A nanobody against adrenodoxin-like protein

The starting design was a 120-residue nanobody, modelled with its three CDR loops against an acidic helix of adrenodoxin-like protein and the loop that follows it. The structures here were computed rather than measured, and every verdict on binding is a prediction drawn from them.

Target sequence: MPSVTFILPDGSKKSYEAAEGETLLNLAHRNDPDLLEGACEGSLACSTCHVIVDPKFYDAVEMYNPISDEENDMLDLAFGLTETSRLGCQIKITKDIDGLCLTIPRGTRNISLDKQGND

Starting nanobody: DVQLVESGGGLVQPGGSLRLSCAASGDASSIRPMGWYRQAPGKQRELVATISFLRRTKYADSVKGRFTISRDNAKNTVYLQMNSLRPEDTAVYYCNADVLTSSGYLEDYWGQGTLVTVSS

Predicted complex (target, then binder):
């Protein structure tokens, strides 16, 4: 099973085993609902599942999960955007990206994306 | 506040090339899309090209294959490489950038413009 490591805003790390083809958002939600909010449940109507992909993995993630125009538009509204940022609902975890490491940016909680049906 | 300063305009012969630059200064840490627009005398301003923070590009049909937009996120600078210039490309070229506010919406900024004249 592919492994994924989340680096939290406080610098601590949490690692989980993903089912093949599972989204990063689903992995986070079933293991620790506080890791990623994902308020729009993957509908690309929010940026609350924003993650920063470790640069070592970015090209592989992009190759197997190409960024769409819709994801790009939502990322432009994400606080803390970086060159390797993605939305976790758009990353399917496979053995091709086994060992994926990513950072949870500060300020990805649900508060600033009103009008998108967020809680 | 964000200020945008264009440079690189000038007079060039048809078939020639120019490279425009636009540097953002001030509180530019949250710049998102950047772009170039142009306005010829007596005409409406029109989109030339845009580039997102993650470097996805869009071009007006009239410039595809001749113009290339790029950006350097570390310098908060957008570039427009203009090749195979034609007299109809003559215009004032304006830089545009959208900045993400602390309130979570994009706020739009414009430069003063730089003149490009394509004439023999």
């Amino acid at each position: 099973m592919p492994s994924v490591t989340f680096i939290l805003p406080d610098g601590s790390k949490k690692s989980y085993e993903a089912a093949e083809g599972e989204t990063l958002l689903n992995l986070a939600h079933r293991n620790d609902p506080d890791l990623l909010e994902g308020a729009c449940e993957g509908s690309l109507a929010c940026s609350t599942c924003h993650v920063i992909v470790d640069p070592k993995f970015y090209d592989a993630v992009e190759m197997y999960n190409p960024i769409s125009d819709e994801e790009n538009d939502m990322l432009d509204l994400a606080f803390g955007l970086t060159e390797t940022s993605r939305l976790g609902c758009q990353i399917k975890i496979t053995k091709d990206i086994d060992g994926l490491c990513l950072t949870i940016p500060r300020g990805t909680r649900n508060i600033s994306l009103d009008k998108q049906g967020n809680d | 506040d964000v200020q945008l300063v264009e440079s690189g305009g000038g007079l060039v012969q048809p078939g020639g090339s120019l490279r425009l630059s636009c540097a953002a200064s001030g509180d530019a840490s949250s710049i998102r899309p950047m772009g170039w627009y142009r306005q010829a005398p007596g005409k409406q301003r029109e989109l030339v090209a845009t580039i997102s923070f993650l470097r996805r590009t869009k071009y007006a049909d009239s410039v595809k294959g001749r113009f290339t937009i790029s950006r350097d996120n570390a310098k908060n600078t957008v570039y427009l490489q203009m090749n195979s210039l034609r007299p109809e490309d003559t215009a004032v070229y304006y830089c545009n950038a959208d900045v993400l506010t602390s309130s979570g919406y994009l706020e739009d900024y414009w430069g003063q413009g730089t003149l490009v004249t394509v004439s023999s």

Residues are numbered sequentially along each chain, not by an antibody scheme, and all changes were made in the binder.

In CDR1, Arg32 hydrogen-bonded to the backbone of target Asp76 and Ala78 and lay against Leu81, while Pro33 rested on Asp76. In CDR2, Ser52 hydrogen-bonded to target Asn72, Phe53 covered Leu81 and Thr82, and Leu54 met Leu75 and Glu83. Binder Arg55 and Arg56 formed salt bridges with target Glu83 and Asp69 respectively, and framework Asn73 also bonded to Glu83. From CDR3, Leu100 touched target Leu77 and Phe79, and Leu106 touched Leu77.

Once I31F+S52T+R55Y+S102A was introduced in trial 1, the predicted interaction with the target strengthened. Binder Thr52 kept the hydrogen bond to target Asn72 and also leaned on Asp76, as its extra methyl group would allow. Tyr55 replaced the salt bridge to target Glu83 with a hydrogen bond. Neither Phe31 nor Ala102 held a lasting contact. Elsewhere, the binder's Leu54 backbone bonded to target Asn72, Lys58 paired with Asp73 and Leu106 moved to Ile111, while Pro33 loosened from Asp76 and Leu100 from Leu77. A closer fit along the helix may explain the gain, though no single change could be credited. All four were carried forward.

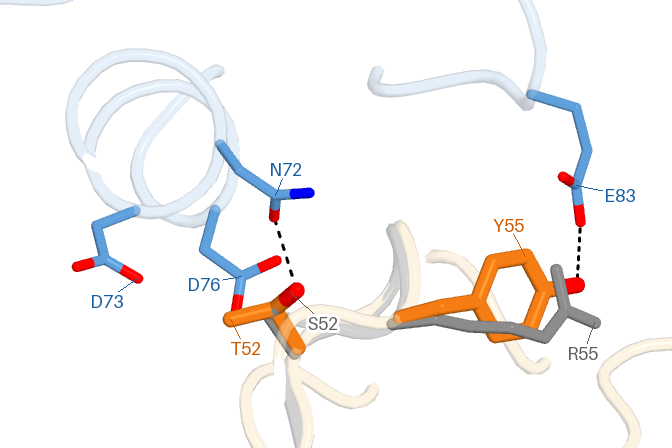
S52T and R55Y near target Asn72, Asp76 and Glu83, with the old binder laid onto the new pose, old side chains gray, new ones orange and target residues blue. The close-ups each come from a single predicted structure, whose polar contacts are dashed; the text counts only contacts that most of the models share.

Trial 2 examined S30N+Y105R. Modelled binding was enhanced by it. Binder position 30 had no stable contact before or after. Tyr105 had rested on target Ser112, whereas Arg105 found no regular partner, and binder Leu106 left target Ile111. These contacts did not explain the gain, but the variant became the best design so far.

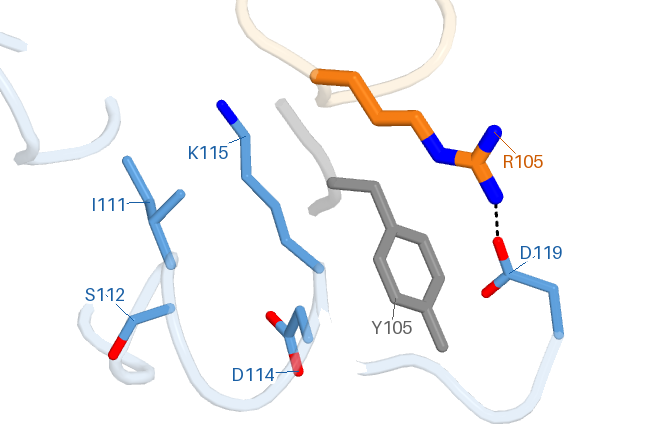
Y105R beside target Ile111, Ser112, Asp114, Lys115 and Asp119.

The S29Y+R32V+P33R+F53W variant of trial 3 was predicted to leave the binder far less able to bind. It could not be placed reliably on the target, so any explanation rests on the old contacts. Valine cannot supply the hydrogen bonds that binder Arg32 gave to the target backbone, and tryptophan may have been too bulky where Phe53 fitted against target Leu81, Thr82 and Glu83. Binder Ser29 and Pro33 had only grazed the target. The changes were dropped.

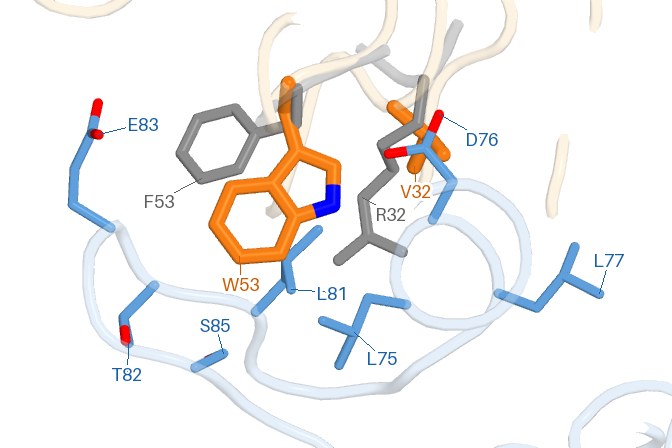
R32V and F53W laid onto the earlier pose, near target Asp76, Leu81, Thr82 and Glu83.

With T52S+R105D in trial 4, the computed interaction weakened. Binder Ser52 still bonded to target Asn72 but, lacking the methyl group, no longer pressed on Asp76. The binder also lost Leu54's backbone bond to Asn72 and Arg56's salt bridge to target Asp73, although Arg56 gained a bond to the Ile67 backbone. Position 105 had no persistent contact either way. This suggested that threonine helped seat CDR2, and the best design so far was kept.

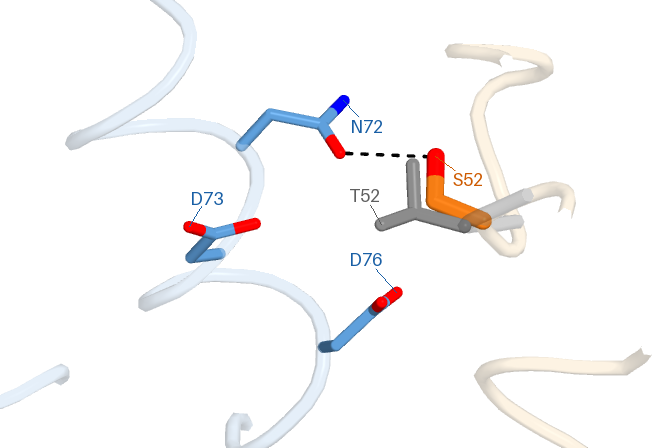
T52S with target Asn72, Asp73 and Asp76.

Trial 5 tested F53L+L54M. Predicted binding was greatly diminished, and no trustworthy pose emerged. Binder Phe53 and Leu54 had covered target Leu75 and Leu81 through Glu83, while their backbones bonded to Asp76 and Asn72. Both replacements were still hydrophobic, so shape probably mattered: leucine lacks the flat ring, and methionine is more flexible and unbranched. Neither was kept.

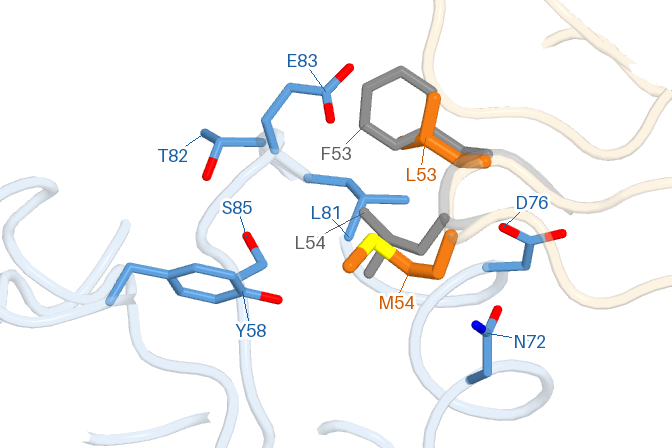
F53L and L54M laid onto the earlier pose, near target Asn72, Asp76, Leu81 and Glu83.

In trial 6, P33S+T52V was expected to make the binder much less able to bind, and its position on the target was uncertain. Valine has nearly the shape of threonine but no hydroxyl to bond with target Asn72. Binder Pro33 had only brushed target Asp76, yet its ring may have stiffened CDR1 next to Arg32. Either loss could have mattered, and the pair was discarded.

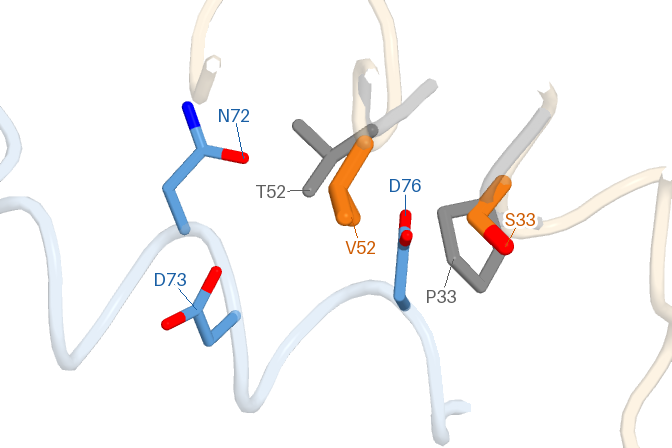
P33S and T52V laid onto the earlier pose, beside target Asn72, Asp73 and Asp76.

Once S29M+R32N+G104M+L106D was introduced in trial 7, the predicted interaction weakened sharply, leaving no dependable model of the complex. Asparagine can donate hydrogen bonds, but was probably too short to reach the target backbone as binder Arg32 had. The methionines added bulk where Ser29 and Gly104 had skimmed target Leu81 and Phe79. Asp106 replaced a leucine lying against target Lys115, bringing more negative charge toward a largely acidic partner. The set was rejected.

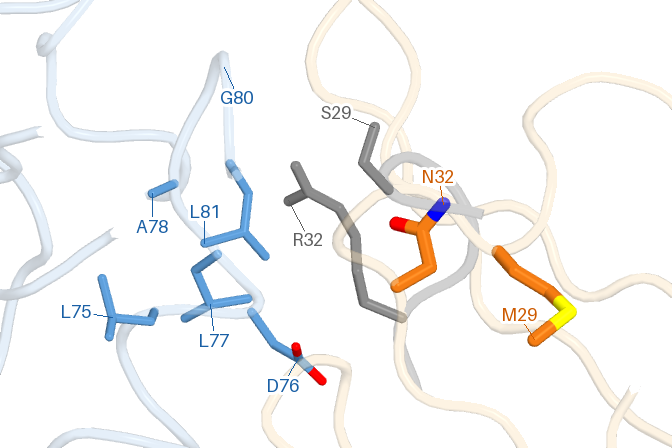
S29M and R32N laid onto the earlier pose, near target Asp76, Ala78 and Leu81.

Trial 8 examined R56P+L106K. Computed binding was severely diminished, with no convincing placement. Binder Arg56 had lain along target Asn72 and formed salt bridges with Asp69 and Asp73, which sit a helical turn apart. Proline removed that charge and may have distorted CDR2. Lys106 also put a positive charge where leucine had touched target Lys115. The best design so far stood.

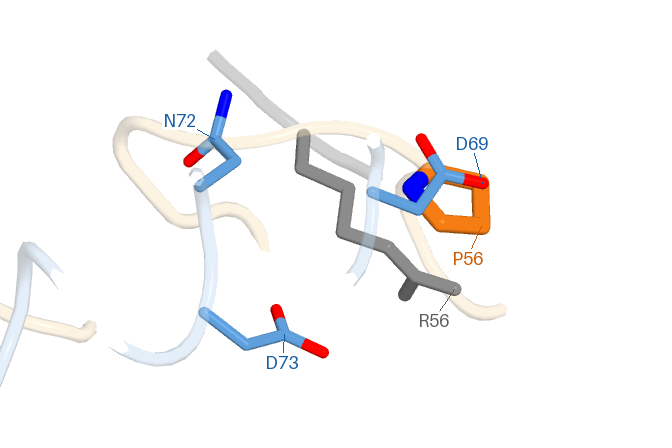
R56P laid onto the earlier pose, facing target Asp69, Asn72 and Asp73.

The P33R+T52N+F53S+R56S variant of trial 9 was predicted to be far less able to bind, and its pose was doubtful. The small serines could replace neither binder Phe53's cover over the target loop nor Arg56's salt bridges to the helix. Asn52 altered the group bonded to target Asn72, and Arg33 put a long chain close to Asp76. With so much disturbed, no one cause could be picked out, and nothing was retained.

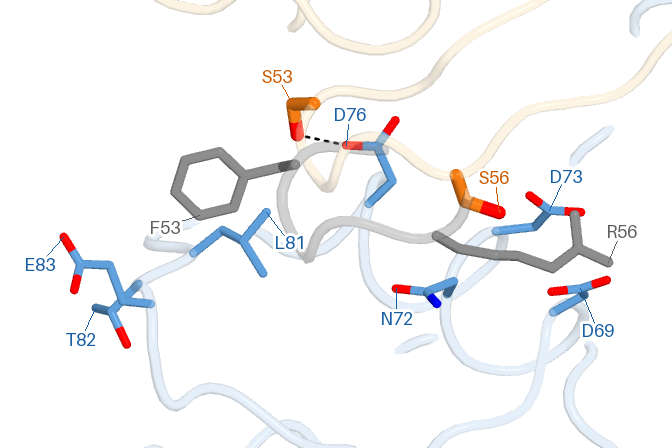
F53S and R56S with target Asp69, Asp73, Leu81, Thr82 and Glu83.

When R32Y+L54F was introduced in trial 10, the modelled interaction became much weaker, and the binder had no well-defined placement. Tyrosine lacks the charge and multiple hydrogen-bond donors that suited Arg32 to the backbone of target Asp76 and Ala78. Phenylalanine may have crowded the space binder Leu54 filled between target Leu75 and Glu83. Both were dropped.

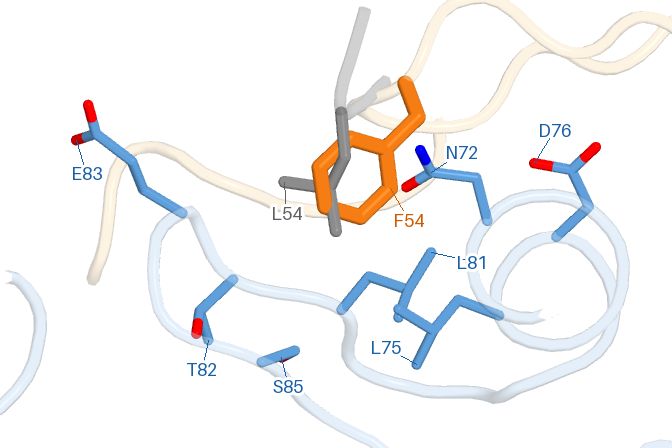
L54F among target Asn72, Leu75, Leu81 and Glu83.

Trial 11 tested R32F+L54R+Y55I+R105T. Predicted binding was greatly reduced, and the complex could not be modelled with confidence. Binder Phe32 and Ile55 had no side-chain donors to keep the bonds to the target backbone and Glu83, respectively. Arg54 brought a charge to a spot beside target Leu75 that probably preferred a nonpolar group. Arg105 had no regular contact to lose. The set was not adopted.

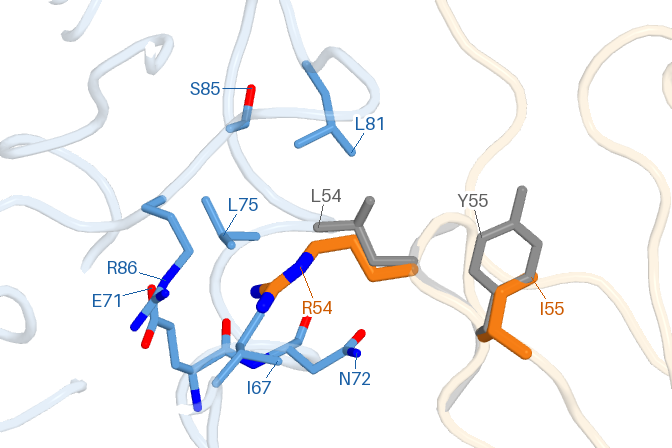
L54R and Y55I laid onto the earlier pose, near target Glu71, Asn72, Leu75 and Leu81.

In trial 12, D98A+R105D was predicted to leave the binder better able to bind. Neither CDR3 position held a stable target contact before or after, so direct contacts offered no explanation. R105D had also been part of the weaker variant in trial 4, which pointed toward T52S as the problem there, although D98A might have compensated here. This became the best design so far.

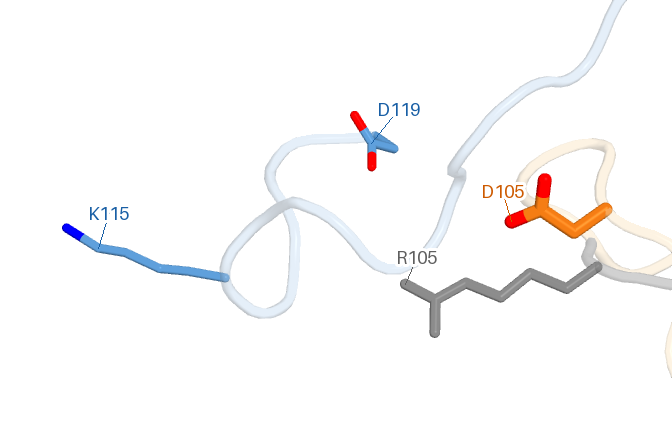
R105D near target Lys115 and Asp119.

Once R32V+P33F+L54I+A102R was introduced in trial 13, the computed interaction weakened greatly, without a reliable pose. Valine again removed binder Arg32's bonding groups, and Phe33 put a large ring where proline had rested on target Asp76. Isoleucine branches closer to the backbone than leucine and may have fitted poorly against target Leu75. Binder Ala102 had scarcely reached target Phe79. These changes were abandoned.

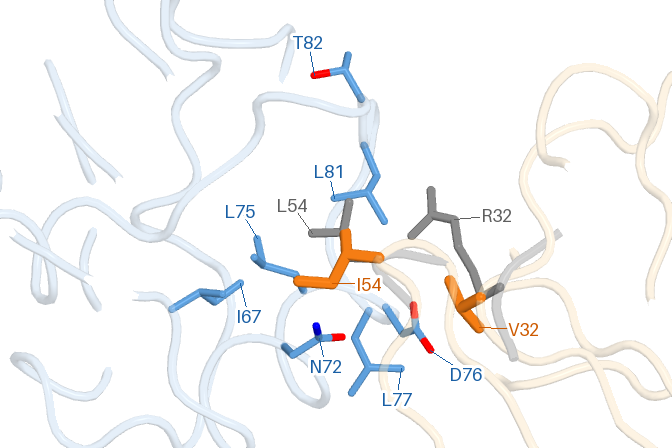
R32V and L54I laid onto the earlier pose, near target Leu75, Asp76 and Leu81.

Trial 14 examined Y55E+L100Y. Expected binding was sharply diminished, and the placement was uncertain. Binder Tyr55 had both bonded to and lain against target Glu83, which a glutamate would probably repel. Tyr100 set a larger, partly polar group where leucine had fitted against target Leu77 and Phe79. Neither was carried forward.

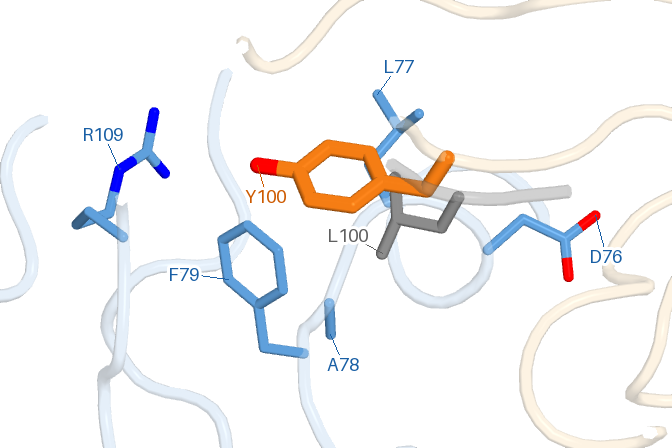
L100Y laid onto the earlier pose, beside target Leu77 and Phe79.

The Y55I+L100T variant of trial 15 was predicted to be much less able to bind, and yielded no dependable pose. Binder Ile55 could not hydrogen-bond to target Glu83, while the shorter, polar Thr100 probably covered Leu77 and Phe79 poorly. The best design so far was unchanged.

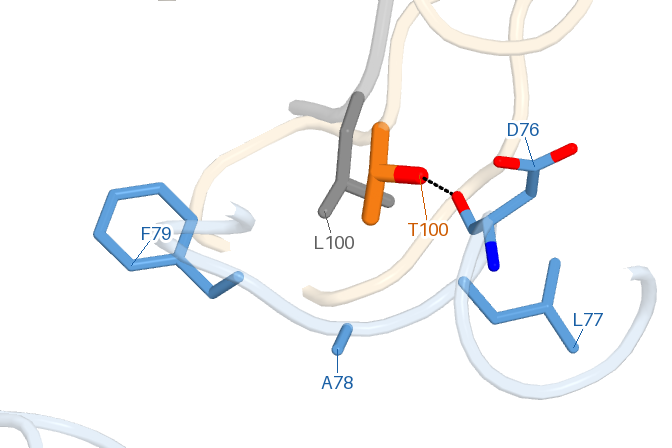
L100T with target Leu77 and Phe79.

With L54N+L100A in trial 16, the predicted interaction weakened markedly, and no clear pose was found. Asparagine is close to leucine in size but brought a polar amide to target Leu75, and alanine was probably too small to span Leu77 and Phe79. Two hydrophobic contacts were likely compromised together, and the variant was set aside.

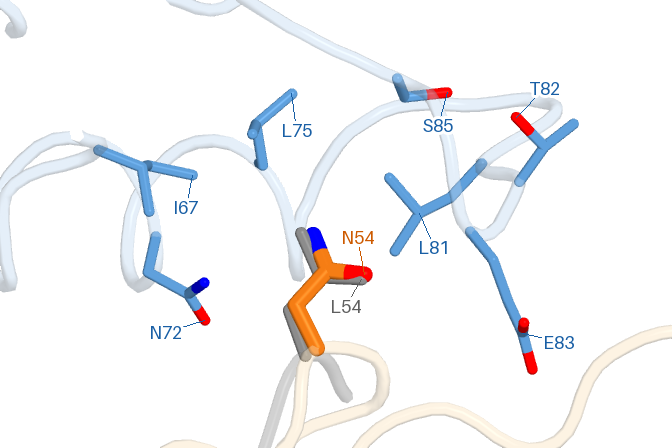
L54N among target Asn72, Leu75, Leu81 and Glu83.

Trial 17 tested F53H+S103F. Modelled binding was greatly diminished, with the binder's position left in doubt. Histidine kept a ring at binder position 53, but a smaller, more polar one to set against target Leu81. Binder Ser103 had bonded to target Arg109 through its backbone, an arrangement that a bulky phenylalanine may have disturbed. The pair was not kept.

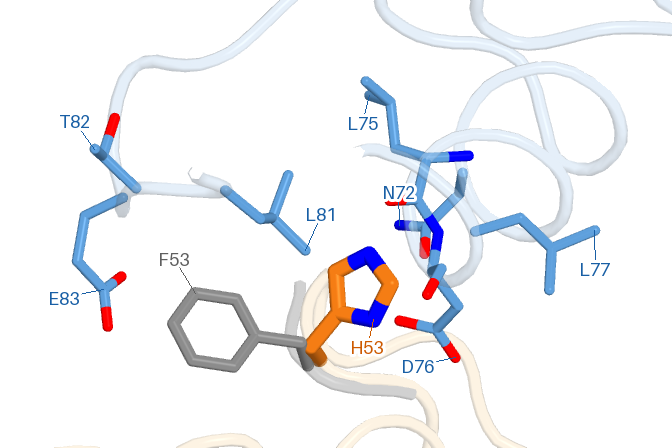
F53H laid onto the earlier pose, near target Asp76, Leu81, Thr82 and Glu83.

The best design overall came from trial 12 and differed from the start by S30N+I31F+S52T+R55Y+D98A+S102A+Y105D. It was predicted to bind far better than the starting nanobody, and its interface was modelled with confidence.

Final nanobody: DVQLVESGGGLVQPGGSLRLSCAASGDASNFRPMGWYRQAPGKQRELVATITFLYRTKYADSVKGRFTISRDNAKNTVYLQMNSLRPEDTAVYYCNAAVLTASGDLEDYWGQGTLVTVSS

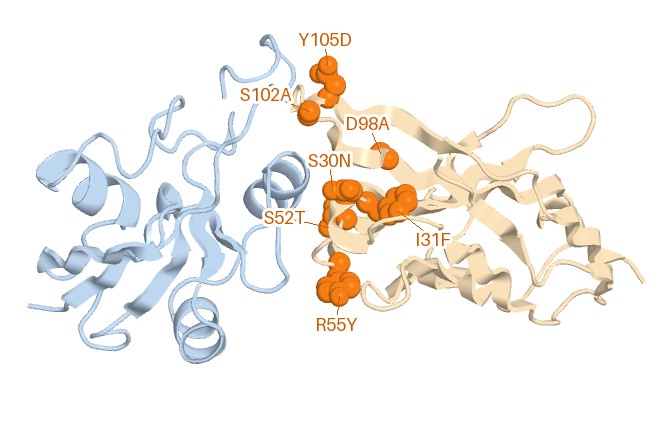
The whole final complex, with the target pale blue, the binder pale orange and side chains that differ from the start as orange spheres.

Because changes always came in groups, the preferences at individual positions remain inferences. Along the target's acidic helix, the predictions favored arginine at binder position 56 to bridge Asp69 and Asp73, and threonine at 52 to offer a hydroxyl to Asn72 and a methyl toward Asp76. They favored arginine at 32 to bond with the backbone of target Asp76 and Ala78, with a compact proline next to it at 33. Target Glu83 was served by hydrogen-bond donors, binder Tyr55 and Asn73.

The nonpolar contacts appeared to need particular shapes: binder Phe53 over target Leu81 and Thr82, Leu54 against Leu75, and Leu100 across Leu77 and Phe79. Binder Leu106 on target Leu77 and the backbone bond from Ser103 to Arg109 completed the interface. The predictions argued against removing the arginines at 32 and 56, placing an acid opposite Glu83, or changing the size, branching or polarity of the three central hydrophobic residues. They left more freedom at binder positions 30, 31, 98, 102 and 105, which held no lasting target contact in the final design.